# Substitutions in a minibinder against a D5 family nucleoside triphosphatase

The target is a D5 family nucleoside triphosphatase from Enterobacterales.

Target sequence: MRWWQRLPVIIRHLLTRFVKQDEVKQLLREQQRSDEAMEVKRGTDPIIDLCAALFFMDEAKGLMMGGGHYSALEPRKYLYHLYLAFAEYHGIKPLAVTNFGKAITAAAREYGQEYLTRTIKGRRQTNVGISELADEFMPRAYGSEQPRDEQ

Starting binder: SSGLTIEEIVALLKAEFRGILKEVQRGFKKRWRKKYPGSSDEEMHREMNEIIAPMTFTFRAELKEALQ

Backbone model:
């Protein structure tokens, strides 16, 4: 069965369940508490799309976070550089690294996952890995025509 | 109606969908670790994302269409 034929049924089922009063009250309290996160939400929608090309592990043994001070982009080493490549590909003004960290925390939860970090020798490492879907927006190395197949 | 706004309904749908994703992930990890003991955490999550990402894409696309 095609995946898109199942989703309208799933959505209708979810809508029916949310008519229940106790769940509504709980979610309304959570919504009111999230007003301080509205600023982050404005920058989060593109990062939700980015997360489709990522995966989140149980431990922070993935990409280093990186930052806005660099001599060259290294999108396969630094998560923030990967985000900058994504933003350039889509013509989006990128968030600063601090706000990116907040936004990807919220975006991962849309996928039922958690964004985790740890600090190692003053550097921040994430739990994020890269799927091959990211190849669509990552710049290939200058002078390379086949970066995924390079020896 | 005096009930929920559209934004509140969307938040409820997303919360329920997130719960479904967490159960799918829990089941996937249990079966994966039983079938491939000793495989890396990275390999498991890469393969699990092949299921999670399309589900999430589809949910978001259907939600957008339903709200137009």

All structures and binding outcomes here are computational predictions, and none comes from an assay.

1. True or false: Q25H+N49G would outperform the starting binder? Result: False, it is predicted to bind far worse. Binder Q25, on helix 1, hydrogen-bonds to the backbone of target G112, while N49, on helix 2, bonds to the backbone of target L54 and rests against F55. The variant yields no reliable bound structure, and either substitution could be responsible. The starting binder remains the working design.

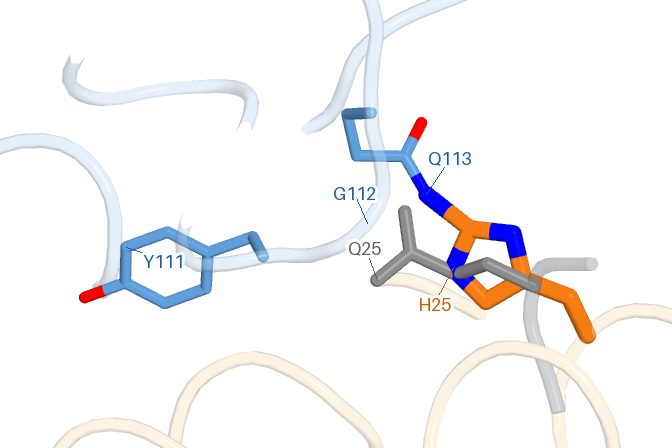
Q25H near target Y111, G112 and Q113, with the old side chain gray, the new one orange and target residues blue. These views use one predicted model apiece and draw its polar contacts as dashes; the text follows the consensus of the predictions, so the two can differ.

2. How does K29R compare with the working design in predicted affinity? Result: It falls short. At this helix 1 position, lysine and arginine both form a salt bridge with target D58, so the contacts do not explain the loss.

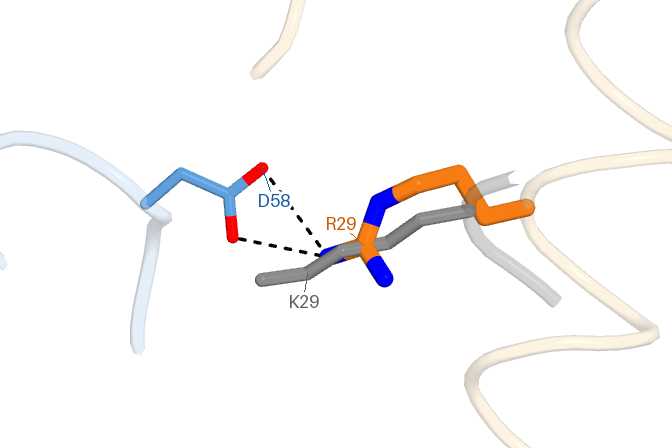
K29R beside target D58.

3. Weaker or stronger: the binder with L12Y+E16Y? Result: Neither, as modelled. On helix 1, L12 touches target F18, while E16 meets target L14 and pairs with R17. In a shifted pose, binder Y12 reaches target L15, V19, V24, L27 and L28, and binder Y16 covers target F18 and V19. New hydrophobic contact may offset the lost salt bridge. The pair is not retained.

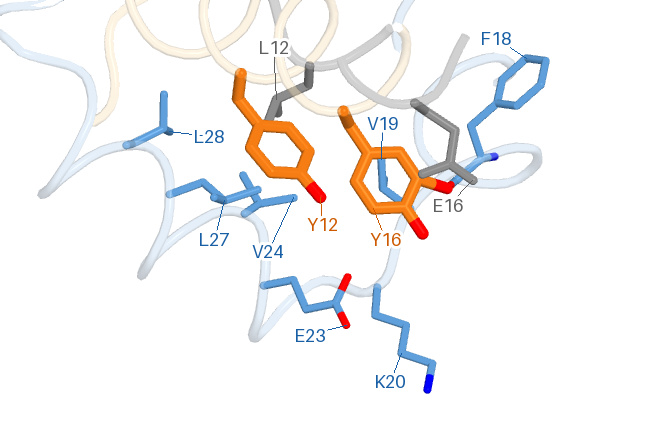
L12Y+E16Y with target F18, V19, V24, L27 and L28.

4. Does binding survive Q25Y intact? Result: No, it is predicted to weaken greatly. Glutamine hydrogen-bonds to the backbone of target G112, whereas tyrosine leaves the binder without a convincing placement. A bulky ring probably fits poorly so near the target's main chain.

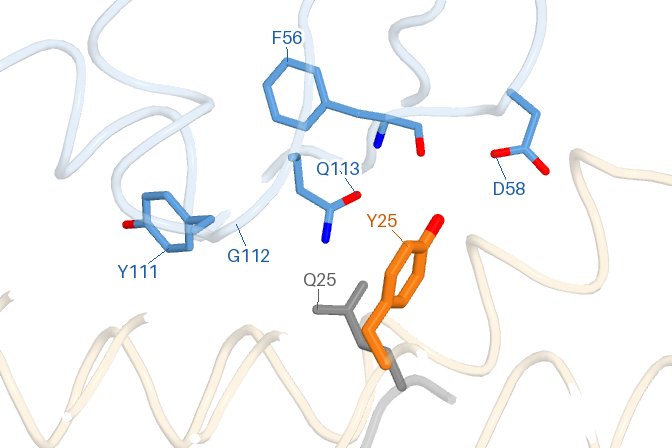
Q25Y near target F56, D58, Y111, G112 and Q113.

5. K14E: keep or toss? Result: Toss; predicted binding worsens. The helix 1 lysine only grazes target E110, but glutamate puts a negative charge beside that acid. Repulsion is the likely cost, even though binder R18 gains contact with target E110.

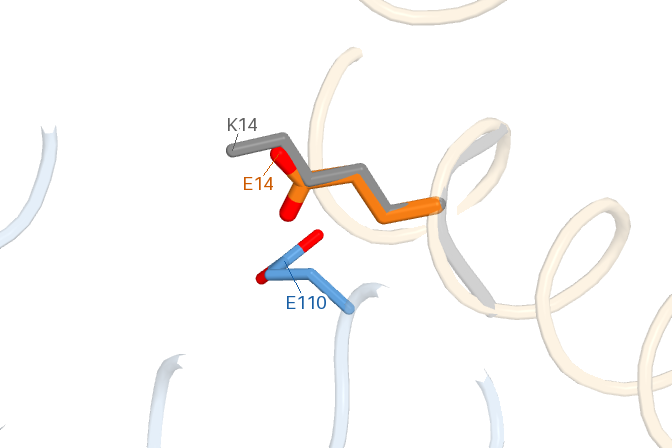
K14E beside target E110, with the old binder laid onto the new pose.

6. Does the binder bind better with F17I? Result: No, predicted binding is about the same. Phenylalanine on helix 1 brushes target E110, and after a change of pose isoleucine brushes target I11 and L14. Neither seems to contribute much.

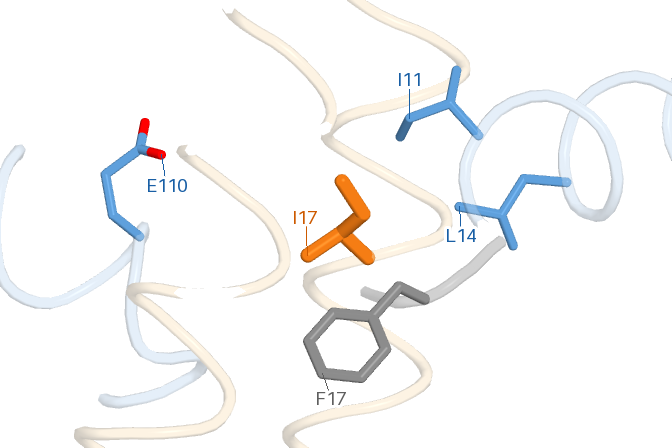
F17I with target I11, L14 and E110.

7. True or false: E62Q would outperform the working design? Result: False, the two are predicted to tie. Both side chains lie against target P8 and I11 from helix 2, which suggests that this contact does not need the charge.

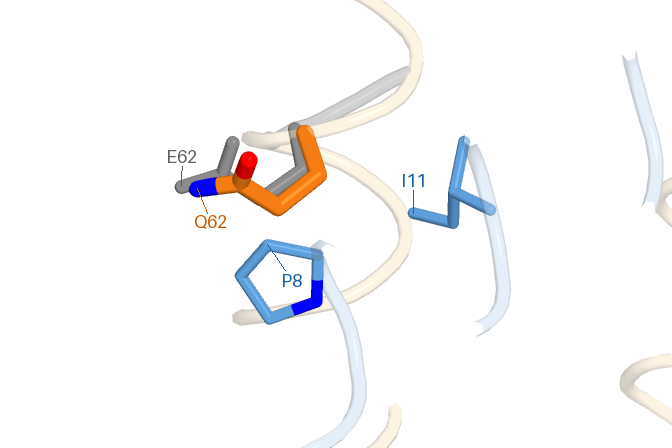
E62Q near target P8 and I11, with the old binder overlaid on the new pose.

8. How does the expected affinity of M44K compare with that of the working design? Result: It is lower. Methionine on helix 2 has no lasting target contact. Lysine forms a salt bridge with target D58, but the pose moves and binder R33 loses its own bridge to that residue. The new pairing may displace a more useful one.

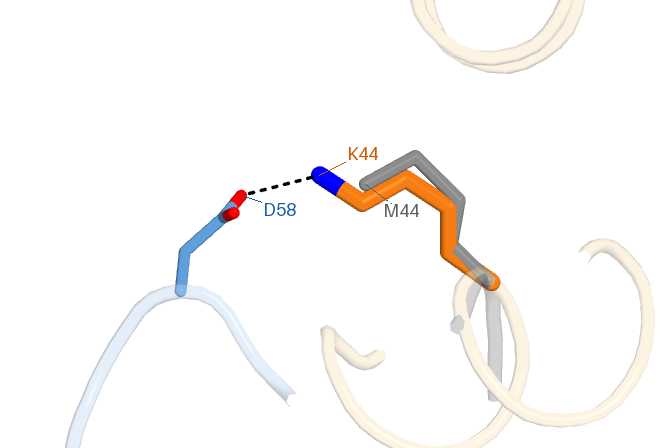
M44K beside target D58, with the old binder overlaid on the new pose.

9. Weaker or stronger: the binder with E16L+H45I? Result: Far weaker, by prediction. Binder E16 touches target L14 and pairs with R17, while H45 on helix 2 lies along target F55, F56, M57 and D58. No dependable complex emerges for the variant. Since variant 3 tolerates replacing E16, H45I is the likelier cause, though it is not tested alone.

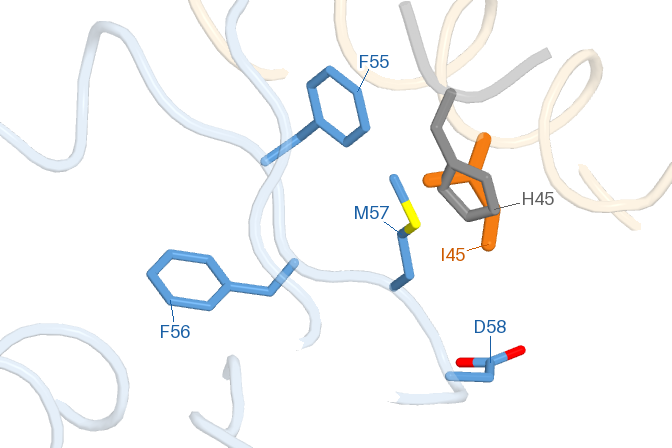
H45I with target F55, F56, M57 and D58.

10. Does binding survive E8L intact? Result: Yes, it is predicted to stay level. Glutamate on helix 1 makes no persistent contact, while leucine meets target V24 in an altered pose. This added hydrophobic contact brings no evident benefit, so E8 stays.

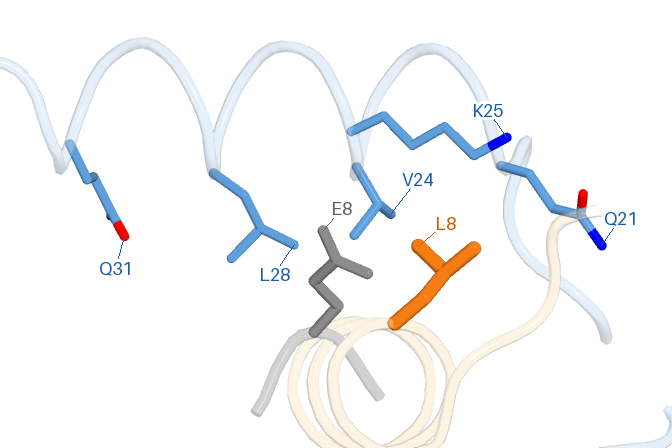
E8L near target Q21, V24, K25, L28 and Q31.

11. R60K: keep or toss? Result: Toss; modelled binding worsens. Both helix 2 side chains rest on target I48, and lysine adds a salt bridge to target D49 as the pose shifts. Arginine's longer reach and broader charged group may suit this acidic area better.

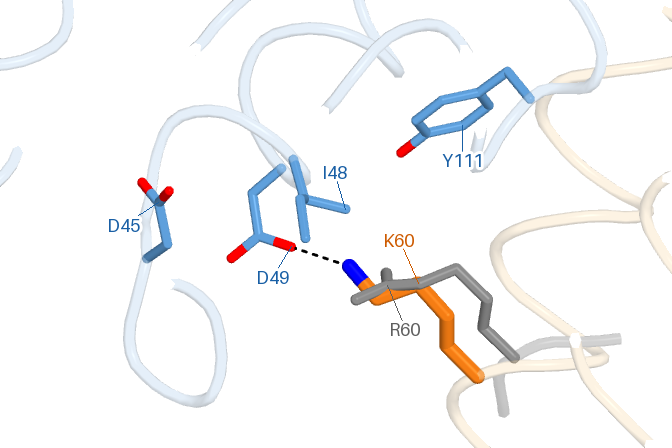
R60K with target D45, I48, D49 and Y111.

12. Does the binder bind better with L4K? Result: No, about the same in the prediction. This loop leucine has no stable contact, and lysine only skims target L27 in a shifted pose. The position appears peripheral.

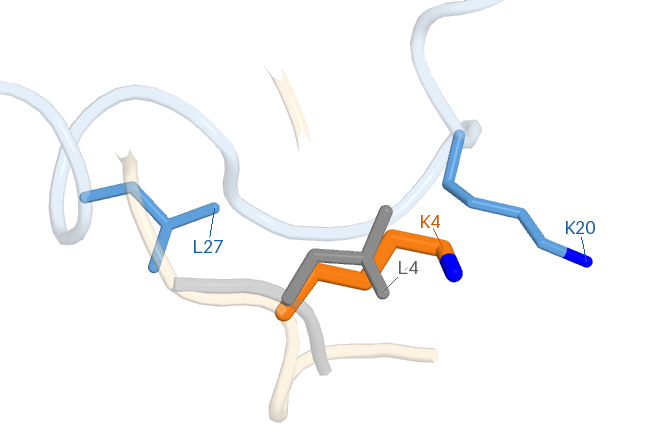
L4K near target K20 and L27, with the old binder laid onto the new pose.

13. True or false: T56V would outperform the working design? Result: True, it is predicted to bind better. Both residues press against target Y111 from helix 2. Valine has nearly threonine's shape, with a methyl replacing the hydroxyl, and probably offers the aromatic ring a better nonpolar partner. T56V joins the working design.

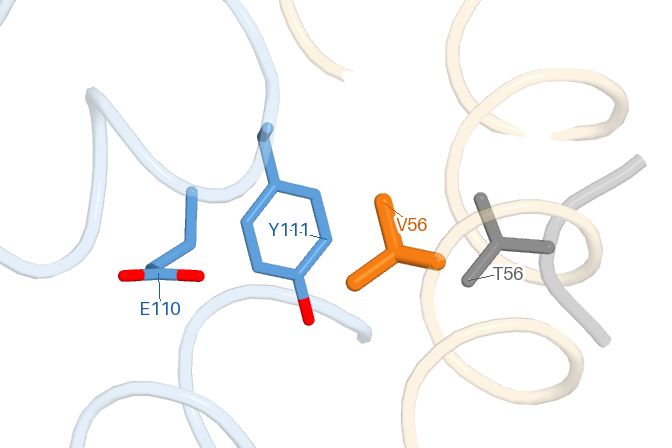
T56V beside target E110 and Y111.

14. How does T5L compare with the working design in computed affinity? Result: It matches closely. Neither residue in this binder loop holds a target contact. Binder R18 loses a hydrogen bond to the backbone of target R109 at no apparent cost. T5 stays.

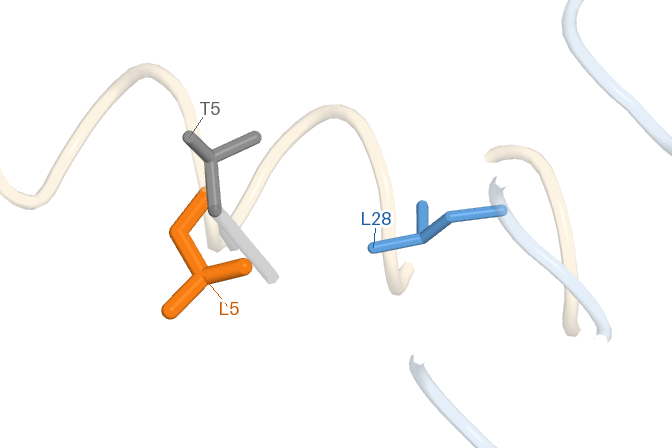
T5L and target L28, with the old binder overlaid on the new pose.

15. Weaker or stronger: the binder with Q25S? Result: Neither, as predicted. Glutamine's hydrogen bonds to the backbone of target Y111 and G112 give way to one from serine to target Q113. Binder I9 and L67 also gain contact with target V19 and L28, respectively. A small polar residue apparently fits where tyrosine does not, but Q25 stays.

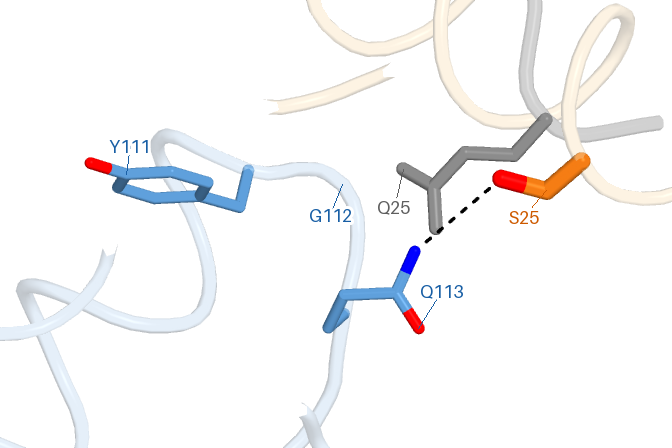
Q25S with target Y111, G112 and Q113.

16. Does binding survive D41E intact? Result: Yes, and it is predicted to improve. Either acid on helix 2 sits near the like charge of target D58. The pose shifts, and binder H45 loses a hydrogen bond to that aspartate. These contacts do not explain the gain, although the longer side chain may place its charge more comfortably. D41E is carried forward.

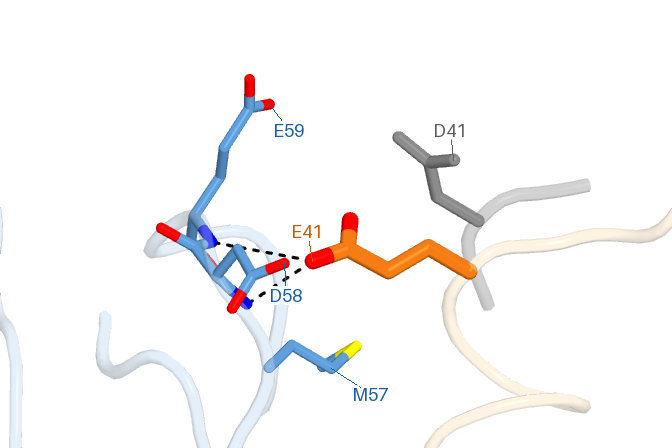
D41E near target M57, D58 and E59.

17. Q25F: keep or toss? Result: Toss; predicted binding worsens sharply. Glutamine here hydrogen-bonds to target Q113 and the backbone of Y111 and G112. Phenylalanine touches target G112 and Q113, but its ring cannot make those bonds. The pose moves, binder R46 meets target S131, and binder R33 loses its salt bridge to target D58. Ring bulk and lost hydrogen bonding probably both count.

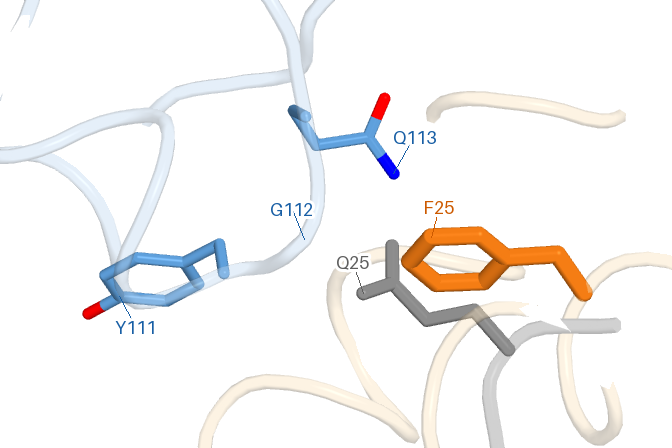
Q25F with target Y111, G112 and Q113.

18. Does the binder bind better with R46M+E47R? Result: Yes, it is expected to. On helix 2, M46 keeps arginine's contact with target F55 and adds S131, while position 47 goes from no regular contact to grazing target E132. In the shifted pose, binder N49 gains contact with target Y111 but loses a hydrogen bond to the backbone of target A52, and binder M55 reaches target W3. Methionine may suit the aromatic neighbor and arginine the nearby acid, but their effects cannot be separated. Both enter the working design.

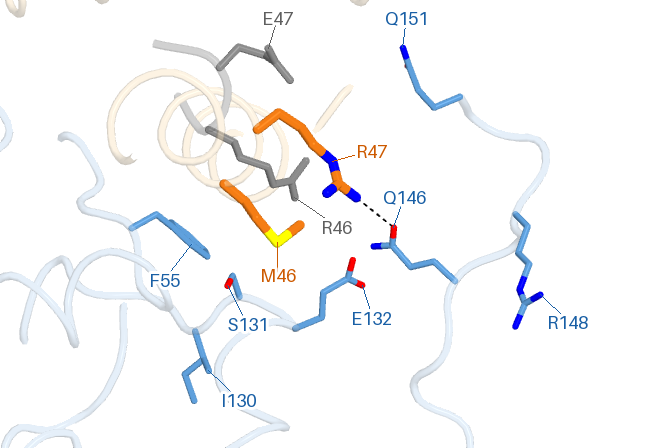
R46M+E47R with target F55, I130, S131 and E132.

19. True or false: E8F+F17V would outperform the working design? Result: False, the prediction is a tie. On helix 1, position 8 gains contact with target V24, while position 17 gives up target W3. Binder K22 meets target G112. Binder R18 loses its hydrogen bond to the backbone of target R109 and its salt bridge with E110, ending near R109's positive charge. Gains and losses may cancel, and the pair is not adopted.

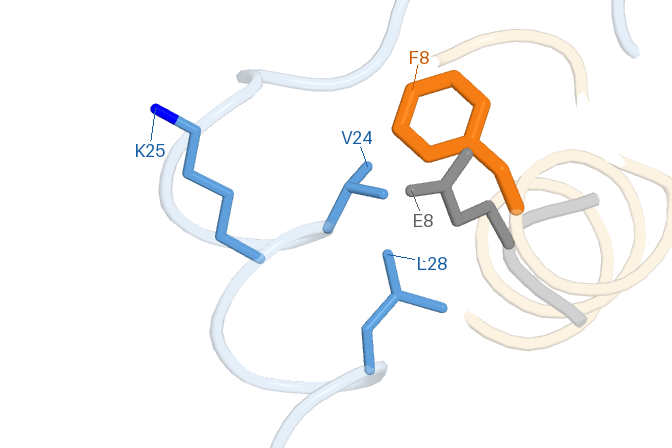
E8F near target V24, K25 and L28.

The best design overall carries D41E+R46M+E47R+T56V. It is predicted to bind far better than the start, with a confidently modelled interface.

Final binder: SSGLTIEEIVALLKAEFRGILKEVQRGFKKRWRKKYPGSSEEEMHMRMNEIIAPMVFTFRAELKEALQ

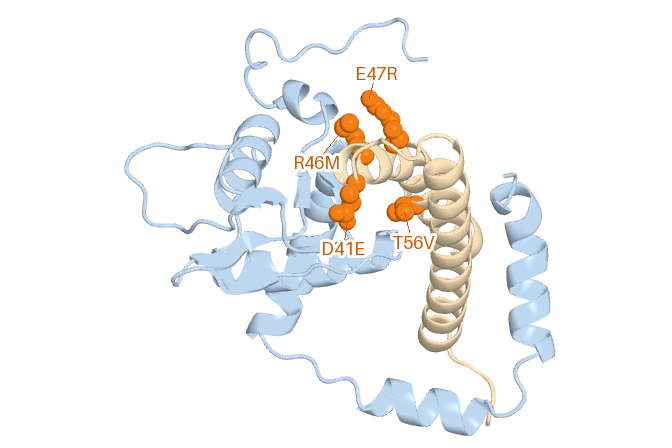
The final complex, with the target pale blue, the binder pale orange and side chains that differ from the start as orange spheres.

The predictions favor nonpolar contact around target Y111 and F55. Binder L21, I52 and V56 meet Y111, with valine preferred to threonine at 56. Binder H45, M46 and N49 meet F55, and H45 and N49 also hydrogen-bond to the target's backbone. Those two look worth preserving, although each is replaced only alongside another substitution. Likewise, the support for M46 comes only in combination with R47.

Among the binder's polar positions, the predictions favor glutamine or serine at 25, lysine at 29 and arginine at 33 facing target D58, glutamate over aspartate at 41, and arginine over lysine at 60, where it pairs with target D45 and E110 in the final model. Binder positions 4, 5, 8, 17 and 62 tolerate the substitutions tried, as do 12 and 16 when both become tyrosine. The predictions disfavor an aromatic ring at 25, an acid at 14 beside target E110, and a lysine at 44 that may compete for target D58.